# Substitutions in a minibinder against a putative 3-methyladenine DNA glycosylase

The target was a putative 3-methyladenine DNA glycosylase from bacteria.

Target sequence: MILPQEFYFQDTKTVAKALLGKILHLKIGDHEQKARIVETEAYLGVDDPACHTFGGKNTSRVQSMYLDGGHSYVYLIYGMYHCLNVVTRTTEFPEAVLIRGVQPLEAIPHLMKKKDYKTNGPGKLCKYYGITKDHDGLRLWKKNSDLFIGEDEHEVKKSMIVSSPRIGVDYAGEAANWPLRYHLKNNLFVSRP

Starting binder sequence: MLSKEEIERRLREVYEKHKDDPKAQDALIDFADDYPQRSGKMTREELVKALEDNGVLELILSQ

All structures and effects described here were predicted by a model, and no binding was measured.

## Candidate 1: Q37R

The predicted effect of Q37R on binding was favorable relative to the starting design. In the binder's loop, Q37 had rested against target Y43, H52 and V169 and hydrogen-bonded to H52, Y75 and Y171. The arginine touched only target G168, and the pose shifted, giving binder D33 a salt bridge to target R100. The gain may have come from this repositioning, since the local contacts did not explain it. This candidate became the reference, the basis for further substitutions and comparisons.

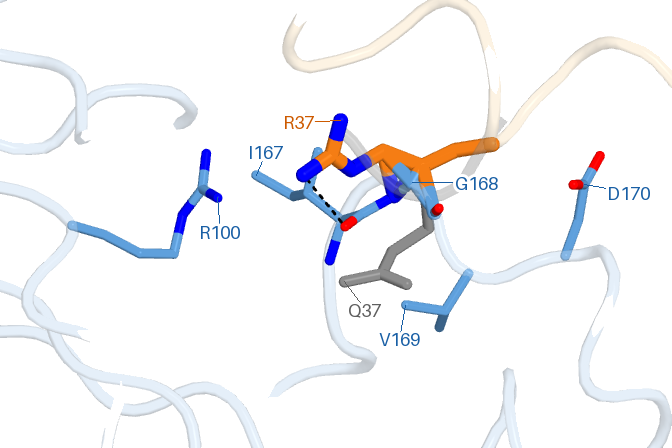
Q37R near target R100 and I167 to D170, with the old binder laid onto the new pose (old side chain gray, new orange, target residues blue). The close-ups each come from a single predicted structure, whose polar contacts are dashed; the text goes by what most predictions agree on, which may be fewer bonds.

## Candidate 2: D30G and S39K

If D30G and S39K were made, binding would probably be severely compromised. Binder D30, in helix 2, had formed a salt bridge with target K124, while the backbone of loop residue S39 had bonded to target D170. The candidate could not be placed reliably. A lost charge pair and a helix destabilized by glycine were plausible causes, but the lysine's part could not be separated out. Neither substitution was kept.

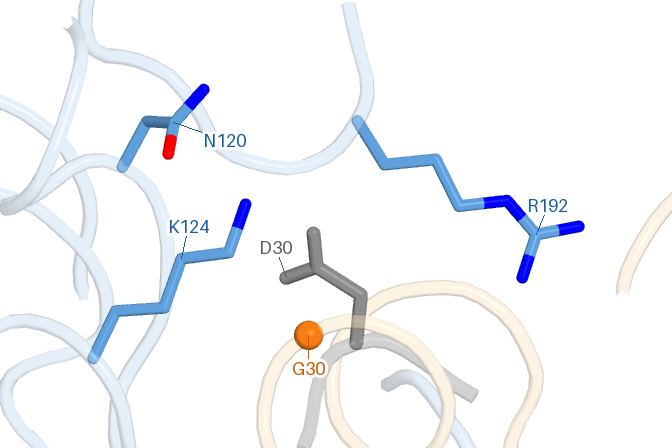
D30G with target N120, K124 and R192.

## Candidate 3: R12L and D26E

The complex bearing R12L and D26E was predicted to be far looser than with the reference. Binder R12, in helix 1, had touched target G79, and binder D26, in helix 2, had paired with target K118 and K127. No dependable pose emerged. Leucine removed a positive charge and glutamate lengthened an acidic side chain, and either could have been responsible. The reference stood.

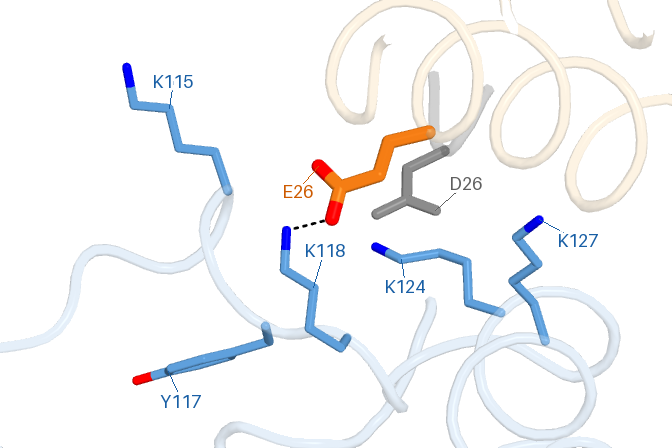
D26E with target K115, Y117, K118, K124 and K127.

## Candidate 4: D26E and D34N

The computed effect of D26E with D34N was strongly detrimental. In helix 2 of the reference, D26 had engaged the target's lysines and D34 had lain against target I167 and R192. The new arrangement was too uncertain to interpret. Removing an acid beside an arginine may have been costly. D26E had now appeared in two unfavorable pairs, although never alone. Both substitutions were dropped.

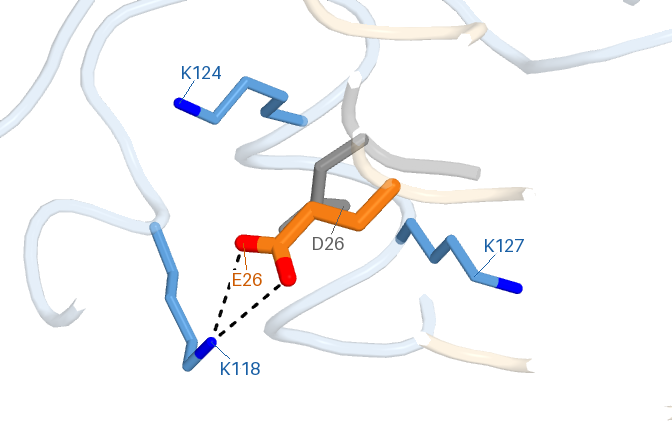
D26E with target K118, K124 and K127.

## Candidate 5: S39E

With S39E, binding would probably be compromised. The loop serine's backbone had bonded to target D170, whereas the glutamate found no lasting partner. Binder R37 gained a hydrogen bond to target Y75, but binder D33 lost its salt bridge to target R100, and binder D34 lost its packing against target I167 and R192. The longer, charged side chain may have unsettled the loop and adjoining helix. Serine was retained.

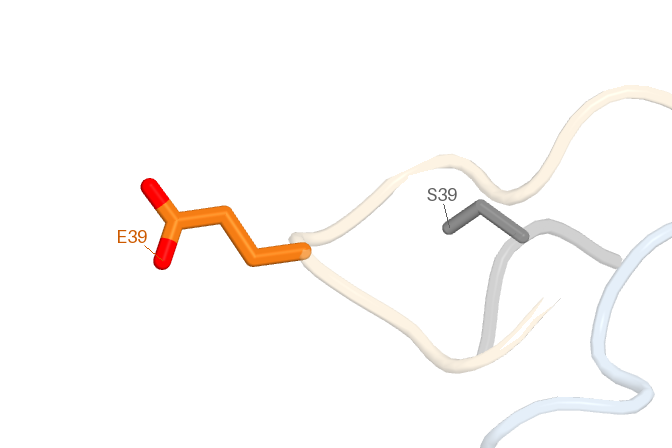
S39E, with the old binder laid onto the new pose and no target residue near enough to draw.

## Candidate 6: Y15H

The complex bearing Y15H was likely tighter than with the reference, according to the model. In helix 1, the tyrosine had lain against target M80 and bonded to its backbone. The histidine gave up that bond but touched both M80 and Y81 of the target.

The pose shifted again. Binder F31 met target Y78 and binder D33 gained contacts with target R100 and G121, while binder D26 and D30 lost some lysine contacts. The smaller ring may have let the binder settle better against the target's tyrosines. Y15H joined Q37R in the reference.

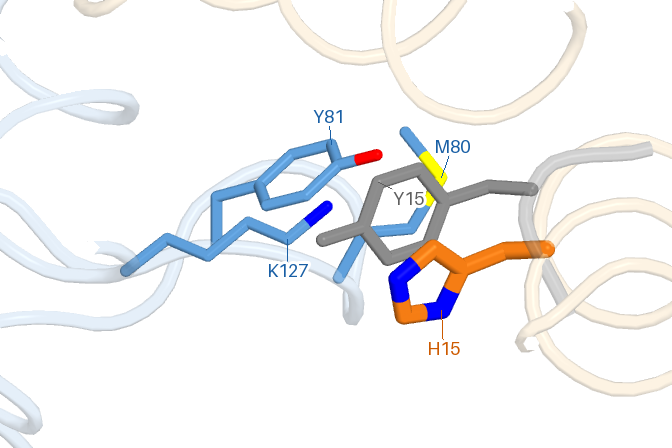
Y15H with target M80, Y81 and K127.

## Candidate 7: R38E

The predicted effect of R38E on binding was roughly neutral. The loop arginine had leaned on target G168 and Y171. The glutamate instead formed a salt bridge with target R61, touched I77 and Y78, and bonded to the Y78 backbone. Losses elsewhere, including the hydrogen bond from binder R37 to target H52, may have offset these gains. R38E was not carried forward.

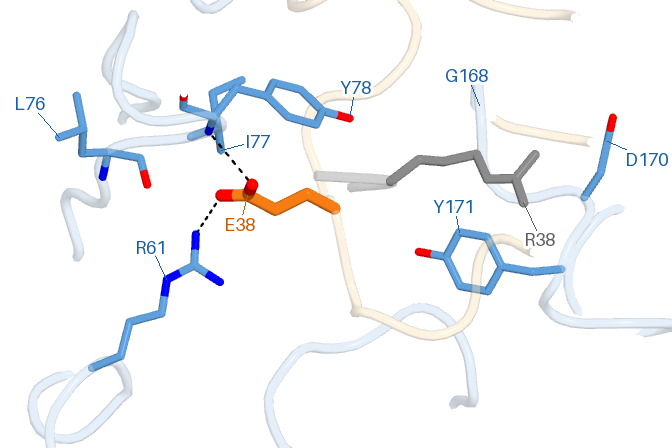
R38E with target R61, I77, Y78, G168 and Y171.

## Candidate 8: L11Y and I29K

If L11Y and I29K were introduced, binding would be expected to suffer greatly. Binder L11, in helix 1, had contacted target M80, and binder I29, in helix 2, had nestled among target Y81, G123, K124 and K127. The model found no convincing placement. Lysine could have been repelled by the two target lysines, and tyrosine could have crowded M80, but neither effect was isolated. The reference was unchanged.

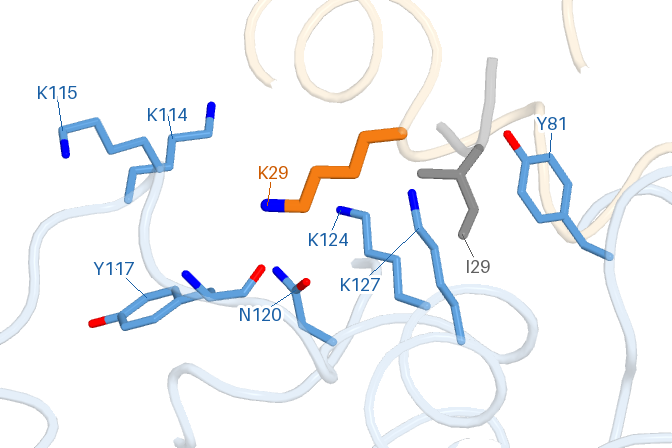
I29K laid onto the earlier design's pose, with target residues including Y81, N120, K124 and K127.

## Candidate 9: R12K and P36S

The modelled complex with R12K and P36S was likely far looser than with the reference. Binder R12 had rested on target Y78 and G79, while loop residue P36 had only grazed a patch including target I77, C83 and P122. No trustworthy pose was available for comparison. Serine may have made the loop too flexible, or lysine may have substituted poorly for the broad arginine head. The pair was discarded.

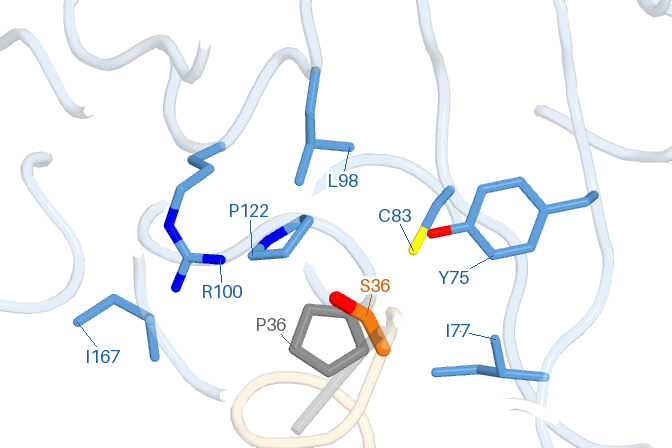
P36S with target Y75, I77, C83, L98, R100, P122 and I167.

## Candidate 10: S39A

The computed effect of S39A was detrimental. In the current pose, binder S39 had packed against target I77 and Y78 and hydrogen-bonded to Y78 through both backbone and side chain. Alanine kept only the packing against Y78, and binder R37 lost its packing against target Y171. The serine hydroxyl appeared to help anchor the loop, and S39 stayed.

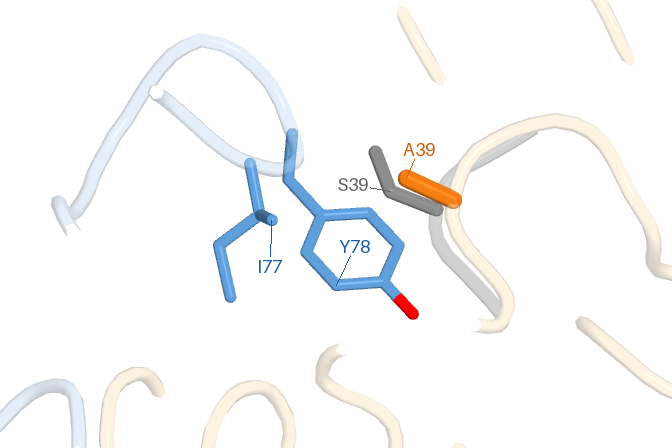
S39A with target I77 and Y78.

## Candidate 11: R37L and R38Q

With R37L and R38Q, binding would be expected to improve. Binder R37 had by now settled among target Y43, H52, Y75, V169 and Y171, with hydrogen bonds to H52, Y75, N85 and Y171. Leucine gave up those bonds but preserved most of the packing, suggesting that this largely aromatic pocket suited a nonpolar side chain.

Binder Q38 kept the arginine's contacts with target G168 and Y171 and added a hydrogen bond to the G168 backbone. This comparison could not divide the credit, and both substitutions entered the reference.

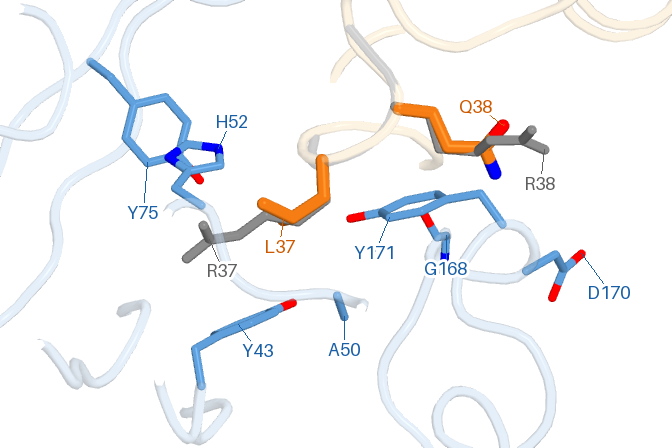
R37L and R38Q with target Y43, H52, Y75, G168 and Y171.

## Candidate 12: L11M

The complex bearing L11M was predicted to be tighter than with the reference. Both leucine and methionine reached from helix 1 to target Y78 and M80, but binder R12 and L28 now also touched M80. The flexible, unbranched methionine may have allowed its neighbors to close around that target side chain. L11M was carried forward.

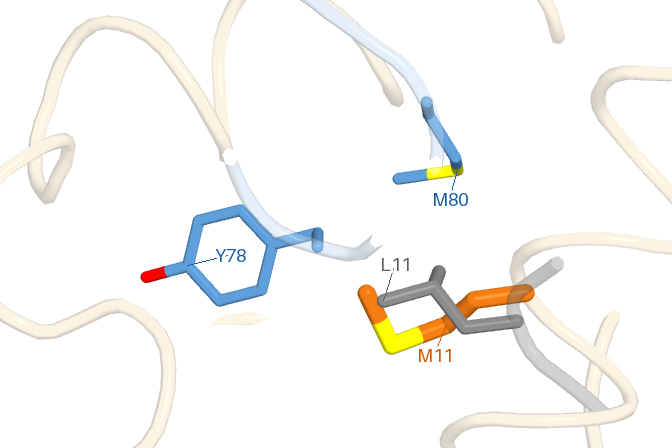
L11M with target Y78 and M80.

## Candidate 13: L37R

The predicted effect of L37R was strongly detrimental. Restoring arginine to the loop gave a hydrogen bond to target H52 but sacrificed leucine's packing against target Y43 and V169. Binder S39 also lost its backbone bond to target Y78. Because binder Q38 remained, this comparison isolated the value of leucine. Arginine had outperformed glutamine in an earlier setting, but here nonpolar fit seemed to matter more than a polar bond. L37 was retained.

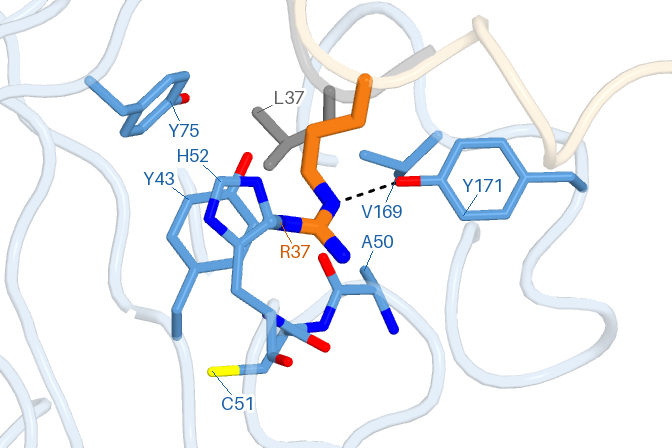
L37R with target Y43, H52, Y75, V169 and Y171.

## Candidate 14: P36G

If P36G were made, binding would probably be compromised, by the model's estimate. Neither proline nor glycine made more than glancing contact from this loop position. However, packing was lost between binder A32 and target Y78, binder D33 and target G123, and binder L37 and target H52, although L37 gained target Y75. Proline's rigidity may have held these neighbors in place. The reference kept P36.

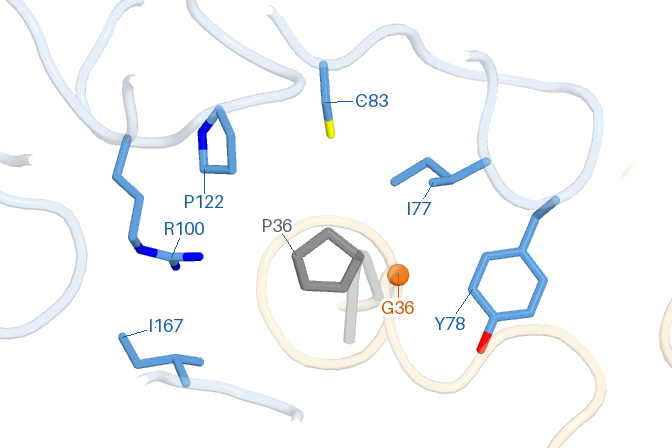
P36G with target I77, Y78, C83, R100, P122 and I167.

## Candidate 15: D30Q

The modelled complex with D30Q was likely about as tight as with the reference. The salt bridge from helix 2 to target K124 became a hydrogen bond to the same lysine, suggesting that a neutral polar partner sufficed there. D30Q was not adopted.

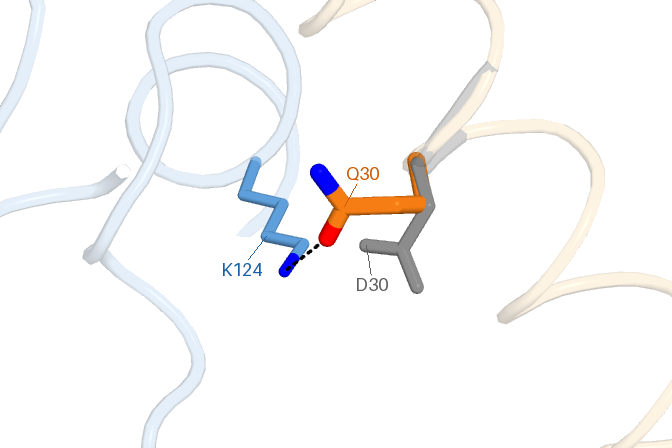
D30Q with target K124.

## Final design: L11M, Y15H, Q37L and R38Q

Candidate 12 was the best design overall. It was predicted to bind far better than the starting binder, and its interface was modelled with confidence.

Final binder sequence: MLSKEEIERRMREVHEKHKDDPKAQDALIDFADDYPLQSGKMTREELVKALEDNGVLELILSQ

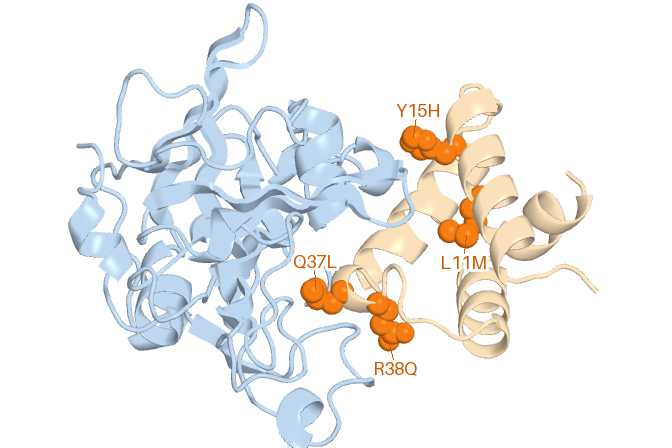
The final complex, with the target pale blue, the binder pale orange and the side chains changed from the start as orange spheres.

## What the predictions favored

In the binder's loop, the predictions favored leucine at position 37, against target Y43, H52, V169 and Y171. They also favored a rigid proline at 36 and a small hydroxyl-bearing serine at 39, bonded to target Y78. Position 38 appeared more tolerant, with glutamine reaching the target G168 backbone.

In helix 1, methionine at 11 and histidine at 15 were preferred against the target patch of Y78, M80 and Y81. Helix 2 covered the same patch with nonpolar L28, I29, F31 and A32. Its acidic D33 bonded to the target backbone at G123 and K124, and its D34 paired with target R192, though none of these helix 2 residues was varied alone. Binder position 30 accepted aspartate or glutamine opposite target K124.

The predictions argued against arginine in place of binder L37, glycine at 36, and alanine or glutamate at 39. They also strongly disfavored D30G with S39K, D26E with either R12L or D34N, L11Y with I29K, and R12K with P36S, without showing which member of each pair was responsible.